The target is resistin-like beta from Toxicofera, possibly a single domain of the protein.

Target sequence: MKKLFIFLLFTILLFEKYANTQTCEIDKVIELKTKKMIDSAVSSYRPKLVCQSAFARGAFVACPSGFLPTSCACGMACGSWDIRQDSICHCQCANIDWTSARCCKIS

Starting nanobody, numbered sequentially along the chain: EVQLVESGGGLVQPGGSLRLSCAASGGTISNSIVGWFRQAPGKEREFVAAIDVKDDFTAYADSVKGRFTISADNSKNTAYLQMNSLKPEDTAVYYCAKTRSGLWYDWGQGTLVTVSS

Backbone model:
Amino acid sequence: MKKLFIFLLFTILLFEKYANTQTCEIDKVIELKTKKMIDSAVSSYRPKLVCQSAFARGAFVACPSGFLPTSCACGMACGSWDIRQDSICHCQCANIDWTSARCCKIS
Amino acid sequence: EVQLVESGGGLVQPGGSLRLSCAASGGTISNSIVGWFRQAPGKEREFVAAIDVKDDFTAYADSVKGRFTISADNSKNTAYLQMNSLKPEDTAVYYCAKTRSGLWYDWGQGTLVTVSS
């Protein structure tokens, strides 16, 4: 009983002192290395969303290399479209005269 | 690394036919869209045709609809563009392209098609 609790408390205190000492040194090393890695990555990575439109006669339009279509617009008042494999705008109505895509990339 | 090699370009008279091939190596076409683009001198590169190889869905530019047919043969890892009723306006360098995650990422070096008398 009371001697067992005192012994357990003593071992807990010793373990905490040892763990805190090692954790503090490791934490400082990890923080410094992590900060340097993050600063390097952030300074070299400046992502921006860049968008432009693509237009084609007919029911299909593809975006230029490096861009993905995010939405389509269709002539003939057509509101029915899809994007095949995230790559091609397809206006689904009959006799479509034009298709437009909003093409975007992260640069 | 995926490589696309076009072949089948050449000189043809108006009304004639050509068949372009796009052989892929270093990766499969089975889960992608393969397409053809063309660029005439002094013009922007334009979409011609595409095939979703998984389900054979095809897309055509209005200017070639009814005259060109795109197809794919998974066993040969090759896409084809059959070009019929050729017109002088079809004169261009034809590029094969393949998508990766929706992007037109892999490109061939192009094959010249000249339609002239």

All structures and binding effects described here are inferred by computation, and none has been measured.

The first step applies p.Asp52Ser + p.Gly102Leu to the nanobody, and predicted binding is reduced. In the parent sequence, Asp52 of CDR2 forms a salt bridge with target Arg84 and a hydrogen bond with target Gln85, while the backbone of Gly102 in CDR3 bonds to target Ser87. Serine removes the charge and leucine adds bulk. The variant cannot be placed reliably on the target, and either edit could be responsible.

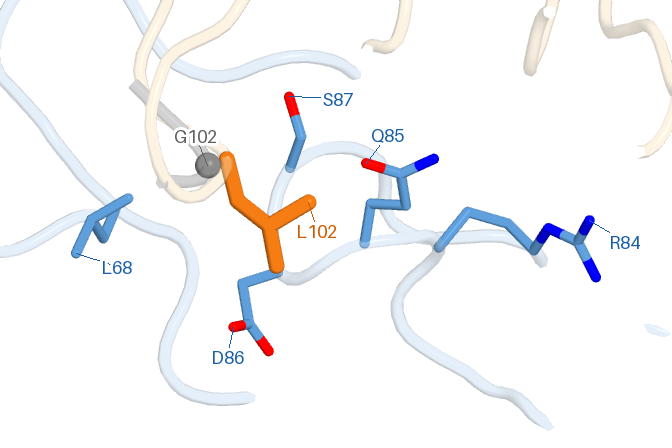
The p.Gly102Leu edit is overlaid on the parent pose, with the old residue gray, the new one orange and target Leu68, Arg84, Gln85, Asp86 and Ser87 blue. The close-ups each come from a single predicted structure, whose polar contacts are dashed; the text follows the consensus of the predictions, so the two can differ.

With p.Leu103Asp in CDR3, predicted binding is reduced. Leu103 rests against target Gly66, Phe67 and Leu68, a largely nonpolar patch. The shorter, charged aspartate yields no dependable pose, so this parent may rely on the leucine's packing.

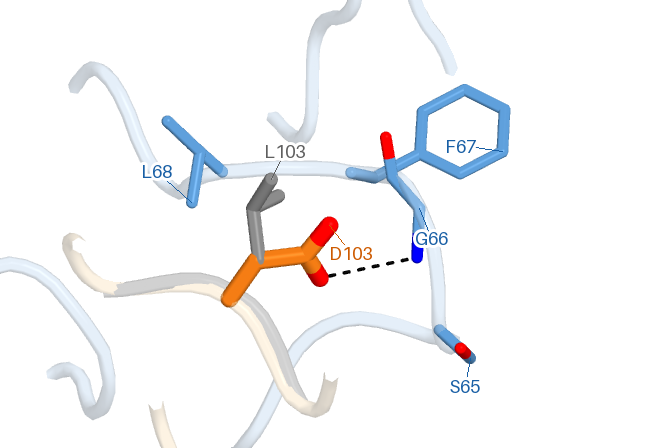
The p.Leu103Asp edit is shown with target Ser65, Gly66, Phe67 and Leu68.

The next step, p.Trp104Tyr, leaves predicted binding greatly reduced. Trp104 in CDR3 lies against target Ile88, hydrogen-bonds to target Ser87 and makes a backbone hydrogen bond with target Ser65. Tyrosine is also aromatic, but its ring is smaller and its donor points elsewhere. Its placement is uncertain, and the indole's particular shape probably matters.

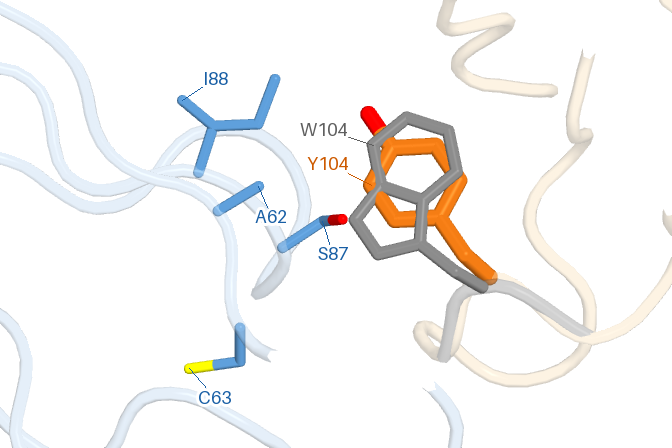
The p.Trp104Tyr edit is overlaid on the parent pose near target Ala62, Cys63, Ser87 and Ile88.

After p.Phe57Glu in CDR2, predicted binding is sharply reduced. The binder's Phe57 packs against target Phe60, Arg84 and His90, all of which offer flat faces to a ring. Glutamate could in principle pair with the arginine, but no convincing complex emerges, suggesting that charge cannot replace the ring.

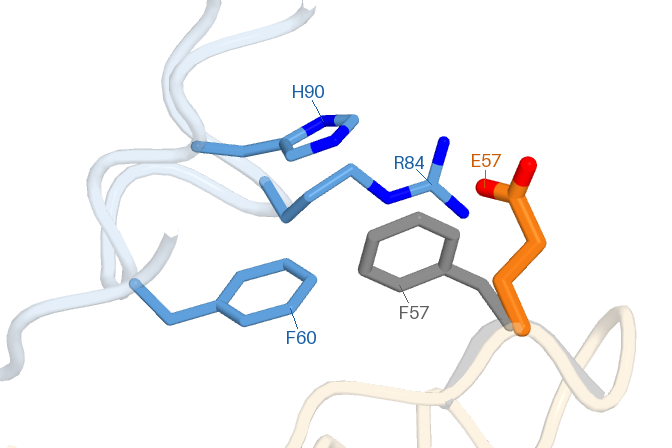
The p.Phe57Glu edit is overlaid on the parent pose near target Phe60, Arg84 and His90.

For p.Asp52Asn, predicted binding is reduced. Asparagine keeps aspartate's size and can still hydrogen-bond, but it cannot make the salt bridge to target Arg84. The pose becomes unreliable, which suggests that the charge is useful while that bridge is part of the interface.

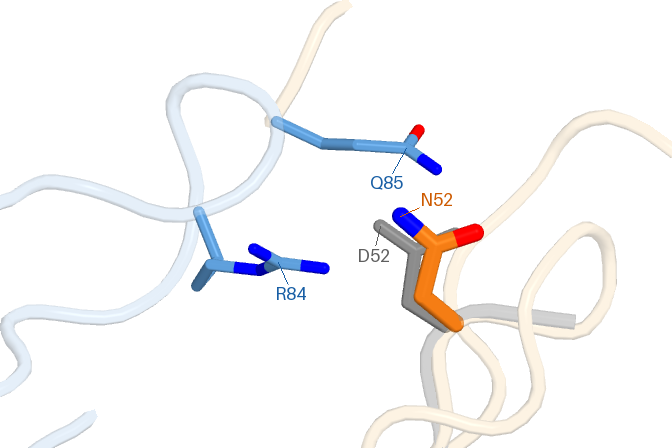
The p.Asp52Asn edit is overlaid on the parent pose near target Arg84 and Gln85.

With p.Ser32Pro in CDR1, predicted binding is improved, and the variant becomes the parent sequence. Both serine and proline only graze target Gln85. Elsewhere, binder Trp104 gains packing on target Ser87, while binder Ile33 loses its packing on target Arg84, Gln85 and Ile88. These contacts do not readily explain the gain, though proline may stiffen the loop in a useful shape.

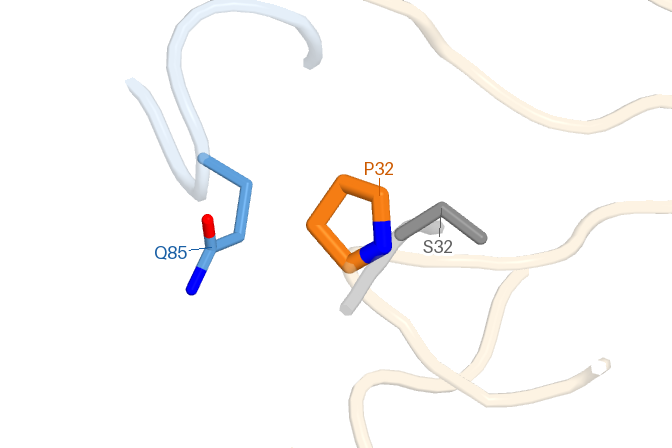
The p.Ser32Pro edit is shown with target Gln85.

Under p.Asp52Gly + p.Leu103Ile, predicted binding is greatly reduced. Asp52 now lacks its salt bridge but still bonds to and packs against target Gln85, which a glycine has no side chain to do. Isoleucine branches nearer the backbone than leucine and may fit target Gly66, Phe67 and Leu68 differently. The model settles on no clear pose, and the two effects cannot be separated.

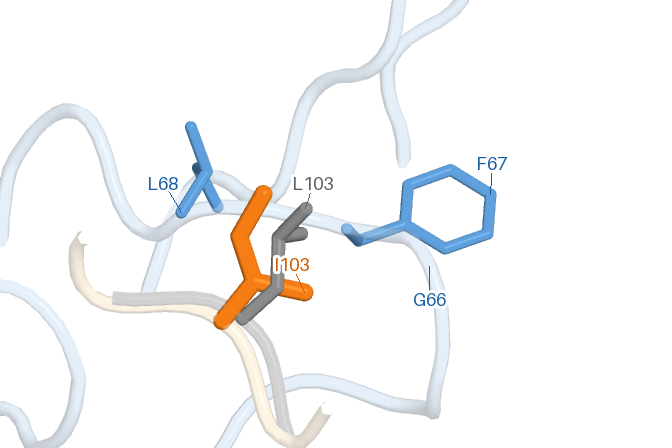
The p.Leu103Ile edit is overlaid on the parent pose near target Gly66, Phe67 and Leu68.

The edit p.Phe57Thr gives strongly reduced predicted binding. In this parent, the ring covers target Phe60 and Arg84. Threonine is small and partly polar, probably too short to span them, and the variant has no trustworthy placement.

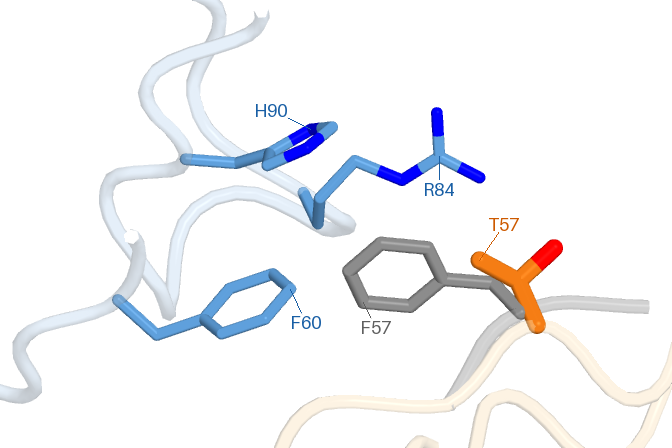
The p.Phe57Thr edit is overlaid on the parent pose near target Phe60, Arg84 and His90.

With p.Gly102Val, predicted binding is greatly reduced. Gly102 here makes only faint contact with target Leu68, Gln85, Asp86 and Ser87, which might look like room to fill. Yet valine gives no reliable complex. It may crowd these neighbors or prevent a backbone conformation that glycine allows.

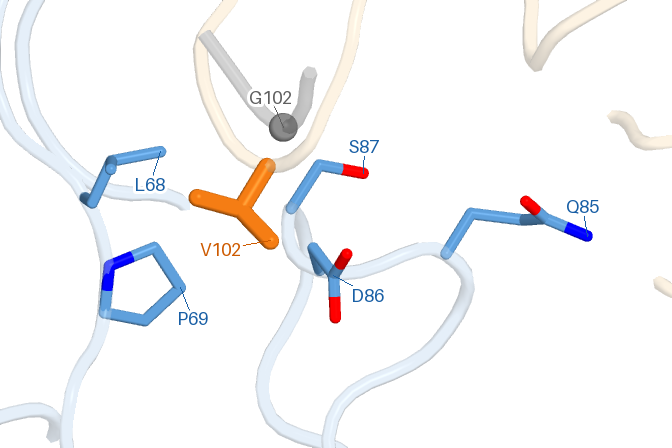
The p.Gly102Val edit is overlaid on the parent pose near target Leu68, Pro69, Gln85, Asp86 and Ser87.

Following p.Phe57Val, predicted binding is heavily reduced and the pose is uncertain. Valine is nonpolar but lacks the broad face that phenylalanine presents to target Phe60 and Arg84. Hydrophobicity alone appears insufficient.

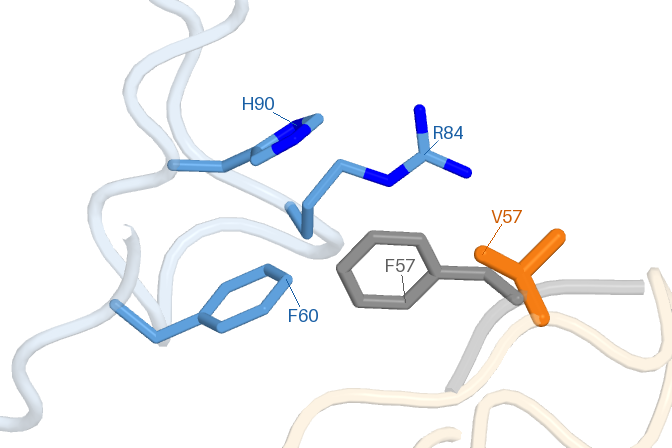
The p.Phe57Val edit is overlaid on the parent pose near target Phe60, Arg84 and His90.

The pair p.Asp52Ser + p.Leu103Asp leaves predicted binding greatly reduced. It shortens both the side chain that bonds to target Gln85 and the one that covers target Gly66, Phe67 and Leu68. Disturbing two loops together may be too much for this parent, but without a credible pose neither edit can be singled out.

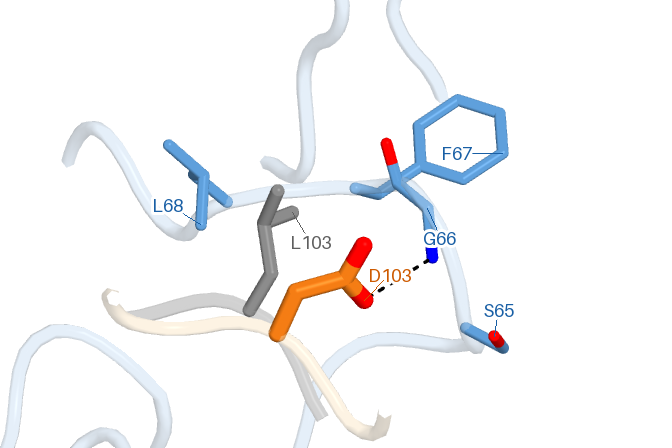
The p.Leu103Asp edit is shown with target Ser65, Gly66, Phe67 and Leu68.

With p.Ile33Met + p.Asp55Glu, predicted binding is improved, and both edits enter the parent sequence. Ile33 in CDR1 has been only brushing target Gln85, Ser87 and Ile88, whereas the longer, flexible methionine packs against target Arg84, Gln85 and Ile88. Position 55 in CDR2 stays at the fringe of target Arg84 and Gln85 with either acid. The renewed packing is a plausible cause, although neither edit is tested alone.

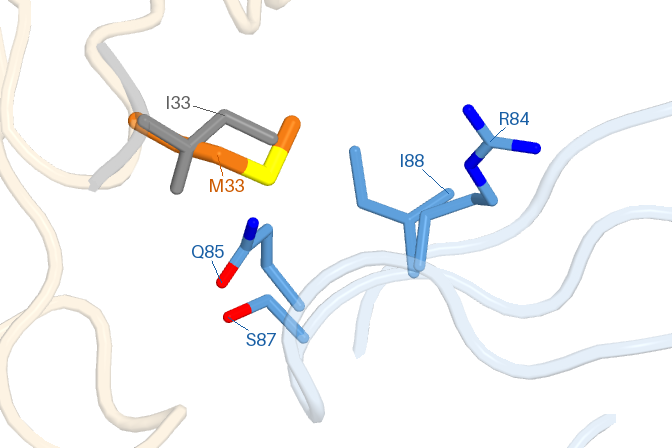
The p.Ile33Met edit is shown with target Arg84, Gln85, Ser87 and Ile88.

For p.Phe57Met, predicted binding is greatly reduced. Phenylalanine in this parent contacts target Phe60, Arg84 and His90, and methionine retains only Arg84. Binder Leu103 also loses its packing on target Phe67. Even a long nonpolar chain seems a poor substitute for a flat ring.

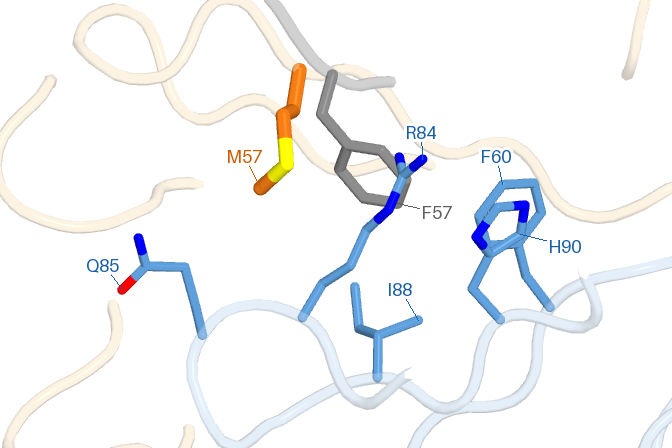
The p.Phe57Met edit is shown with target Phe60, Arg84, Gln85, Ile88 and His90.

After p.Ala50Gly + p.Phe57Pro, both in CDR2, predicted binding is sharply reduced, with no dependable pose. Ala50 has only slight contact with target Ile88, while proline removes the aromatic ring and constrains the backbone. Earlier steps make position 57 the likelier cause, but the glycine may contribute.

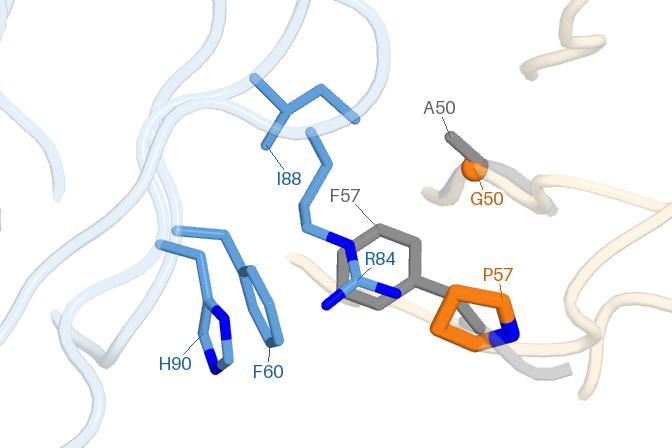
The p.Ala50Gly + p.Phe57Pro edits are overlaid on the parent pose near target Phe60, Arg84, Ile88 and His90.

When p.Asp52Ser is made alone, predicted binding is essentially unchanged, and the parent sequence is kept. Serine gives up aspartate's hydrogen bond and packing with target Gln85, but binder Glu55 takes over both. This handover may explain the tolerance, since the earlier parents have the shorter Asp55.

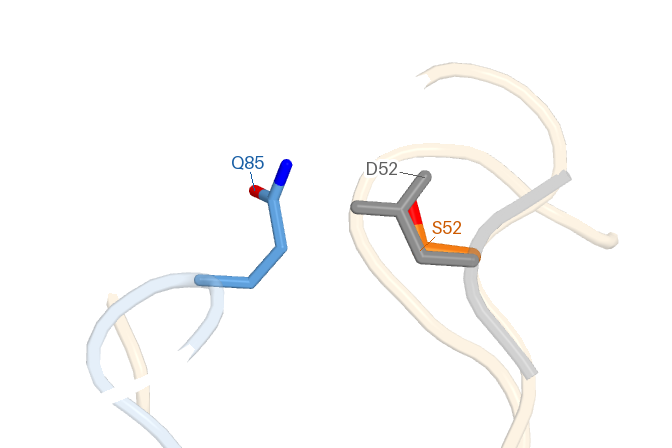
The p.Asp52Ser edit is shown with target Gln85.

The edit p.Thr58Ile in CDR2 leaves predicted binding about the same and is not carried forward. Both side chains make only marginal contact with target Phe60, so added hydrophobicity probably has little to act on.

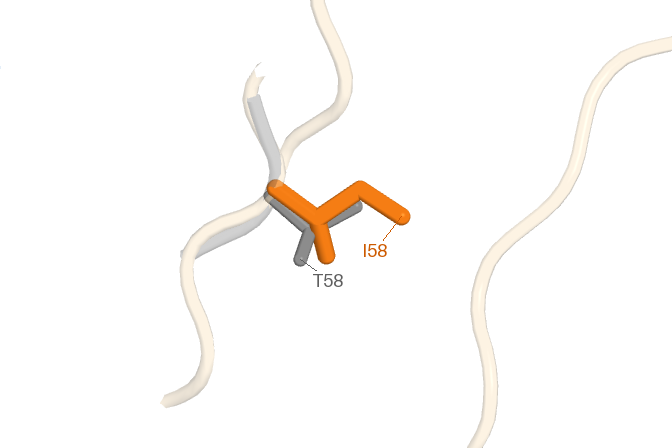
The p.Thr58Ile edit is shown, with no target residue close enough to be drawn.

With p.Asp52Gln + p.Gly102Ile, predicted binding is greatly reduced. In this parent, Asp52 bonds to target Gln85 and the Gly102 backbone again bonds to target Ser87. Both replacements are larger, and the variant cannot be positioned with confidence. Crowding at 102 would agree with the valine result, though the glutamine's share is unknown.

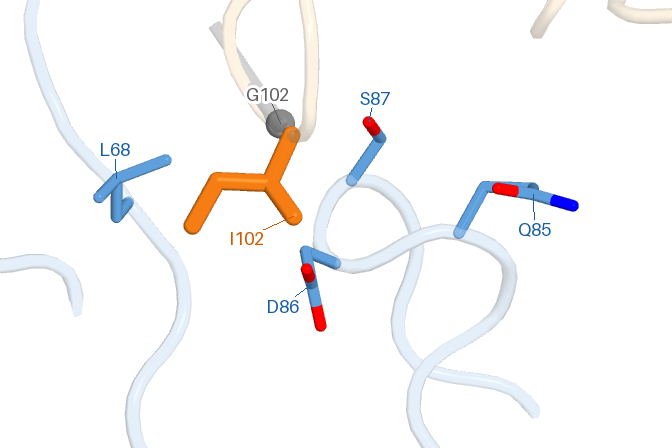
The p.Gly102Ile edit is overlaid on the parent pose near target Leu68, Gln85, Asp86 and Ser87.

The step p.Phe57Ser leaves predicted binding strongly reduced. A small hydroxyl side chain is unlikely to cover target Phe60, Arg84 and His90 as the ring does, and no reliable pose is found.

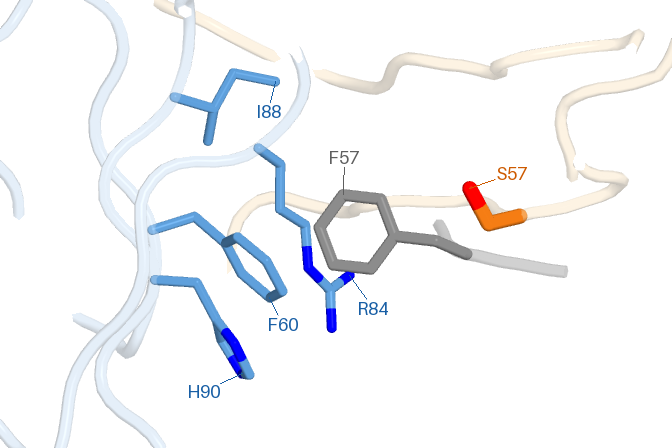
The p.Phe57Ser edit is overlaid on the parent pose near target Phe60, Arg84, Ile88 and His90.

When p.Leu103Asp is applied to the current parent sequence, predicted binding is improved, and the edit is kept. Leucine's packing on target Phe67 and Leu68 is lost, but aspartate still lies against target Gly66 and gains a hydrogen bond to its backbone. The same edit reduced predicted binding in the starting design. The intervening edits at 32, 33 and 55 may seat the binder so that this bond can form, a reminder that an edit's effect depends on its background.

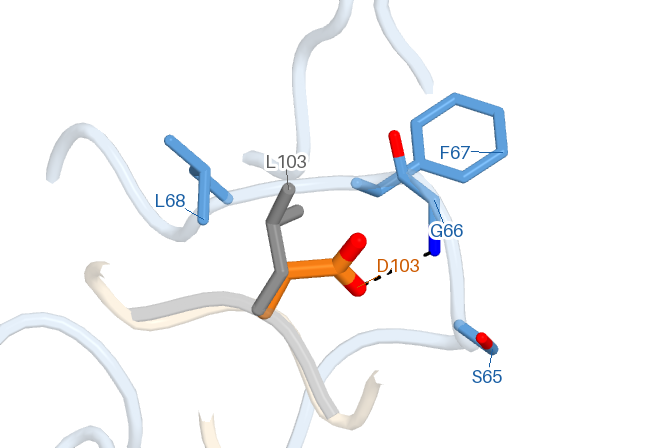
The p.Leu103Asp edit is shown with target Ser65, Gly66, Phe67 and Leu68.

The best design overall carries p.Ser32Pro + p.Ile33Met + p.Asp55Glu + p.Leu103Asp. Its predicted binding is greatly improved over the start, although confidence in the modelled interface is only moderate.

Final nanobody: EVQLVESGGGLVQPGGSLRLSCAASGGTISNPMVGWFRQAPGKEREFVAAIDVKEDFTAYADSVKGRFTISADNSKNTAYLQMNSLKPEDTAVYYCAKTRSGDWYDWGQGTLVTVSS

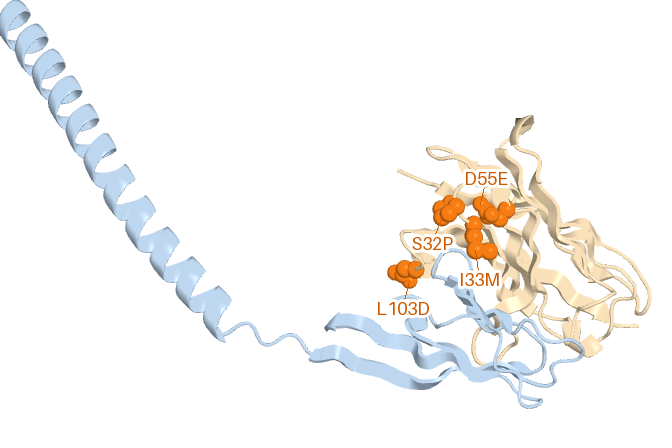
The final complex shows the target in pale blue and the binder in pale orange, with side chains that differ from the start as orange spheres.

For this target, the predictions favor two aromatic anchors on the binder: Phe57 against target Phe60, Arg84 and His90, and Trp104 against target Ser87 and Ile88, with a backbone bond to target Ser65. They favor proline at binder position 32 and, more tentatively, a flexible nonpolar side chain at 33 that reaches target Gln85 and Ile88. Target Gln85 appears to want a hydrogen-bond partner, supplied by Asp52 or, in its absence, Glu55. At binder position 103, an aspartate that bonds to the target Gly66 backbone is preferred, but only with the other retained edits present.

The untested supporting contacts include framework Phe37 and Phe47 on target Ala62, Trp107 on target Ser65, and Asp62 on target Arg57 and Gly58. The predictions argue against a nonaromatic residue at binder position 57, tyrosine at 104, a branched side chain in place of Gly102, and removing Asp52 when no neighbor can take over its role.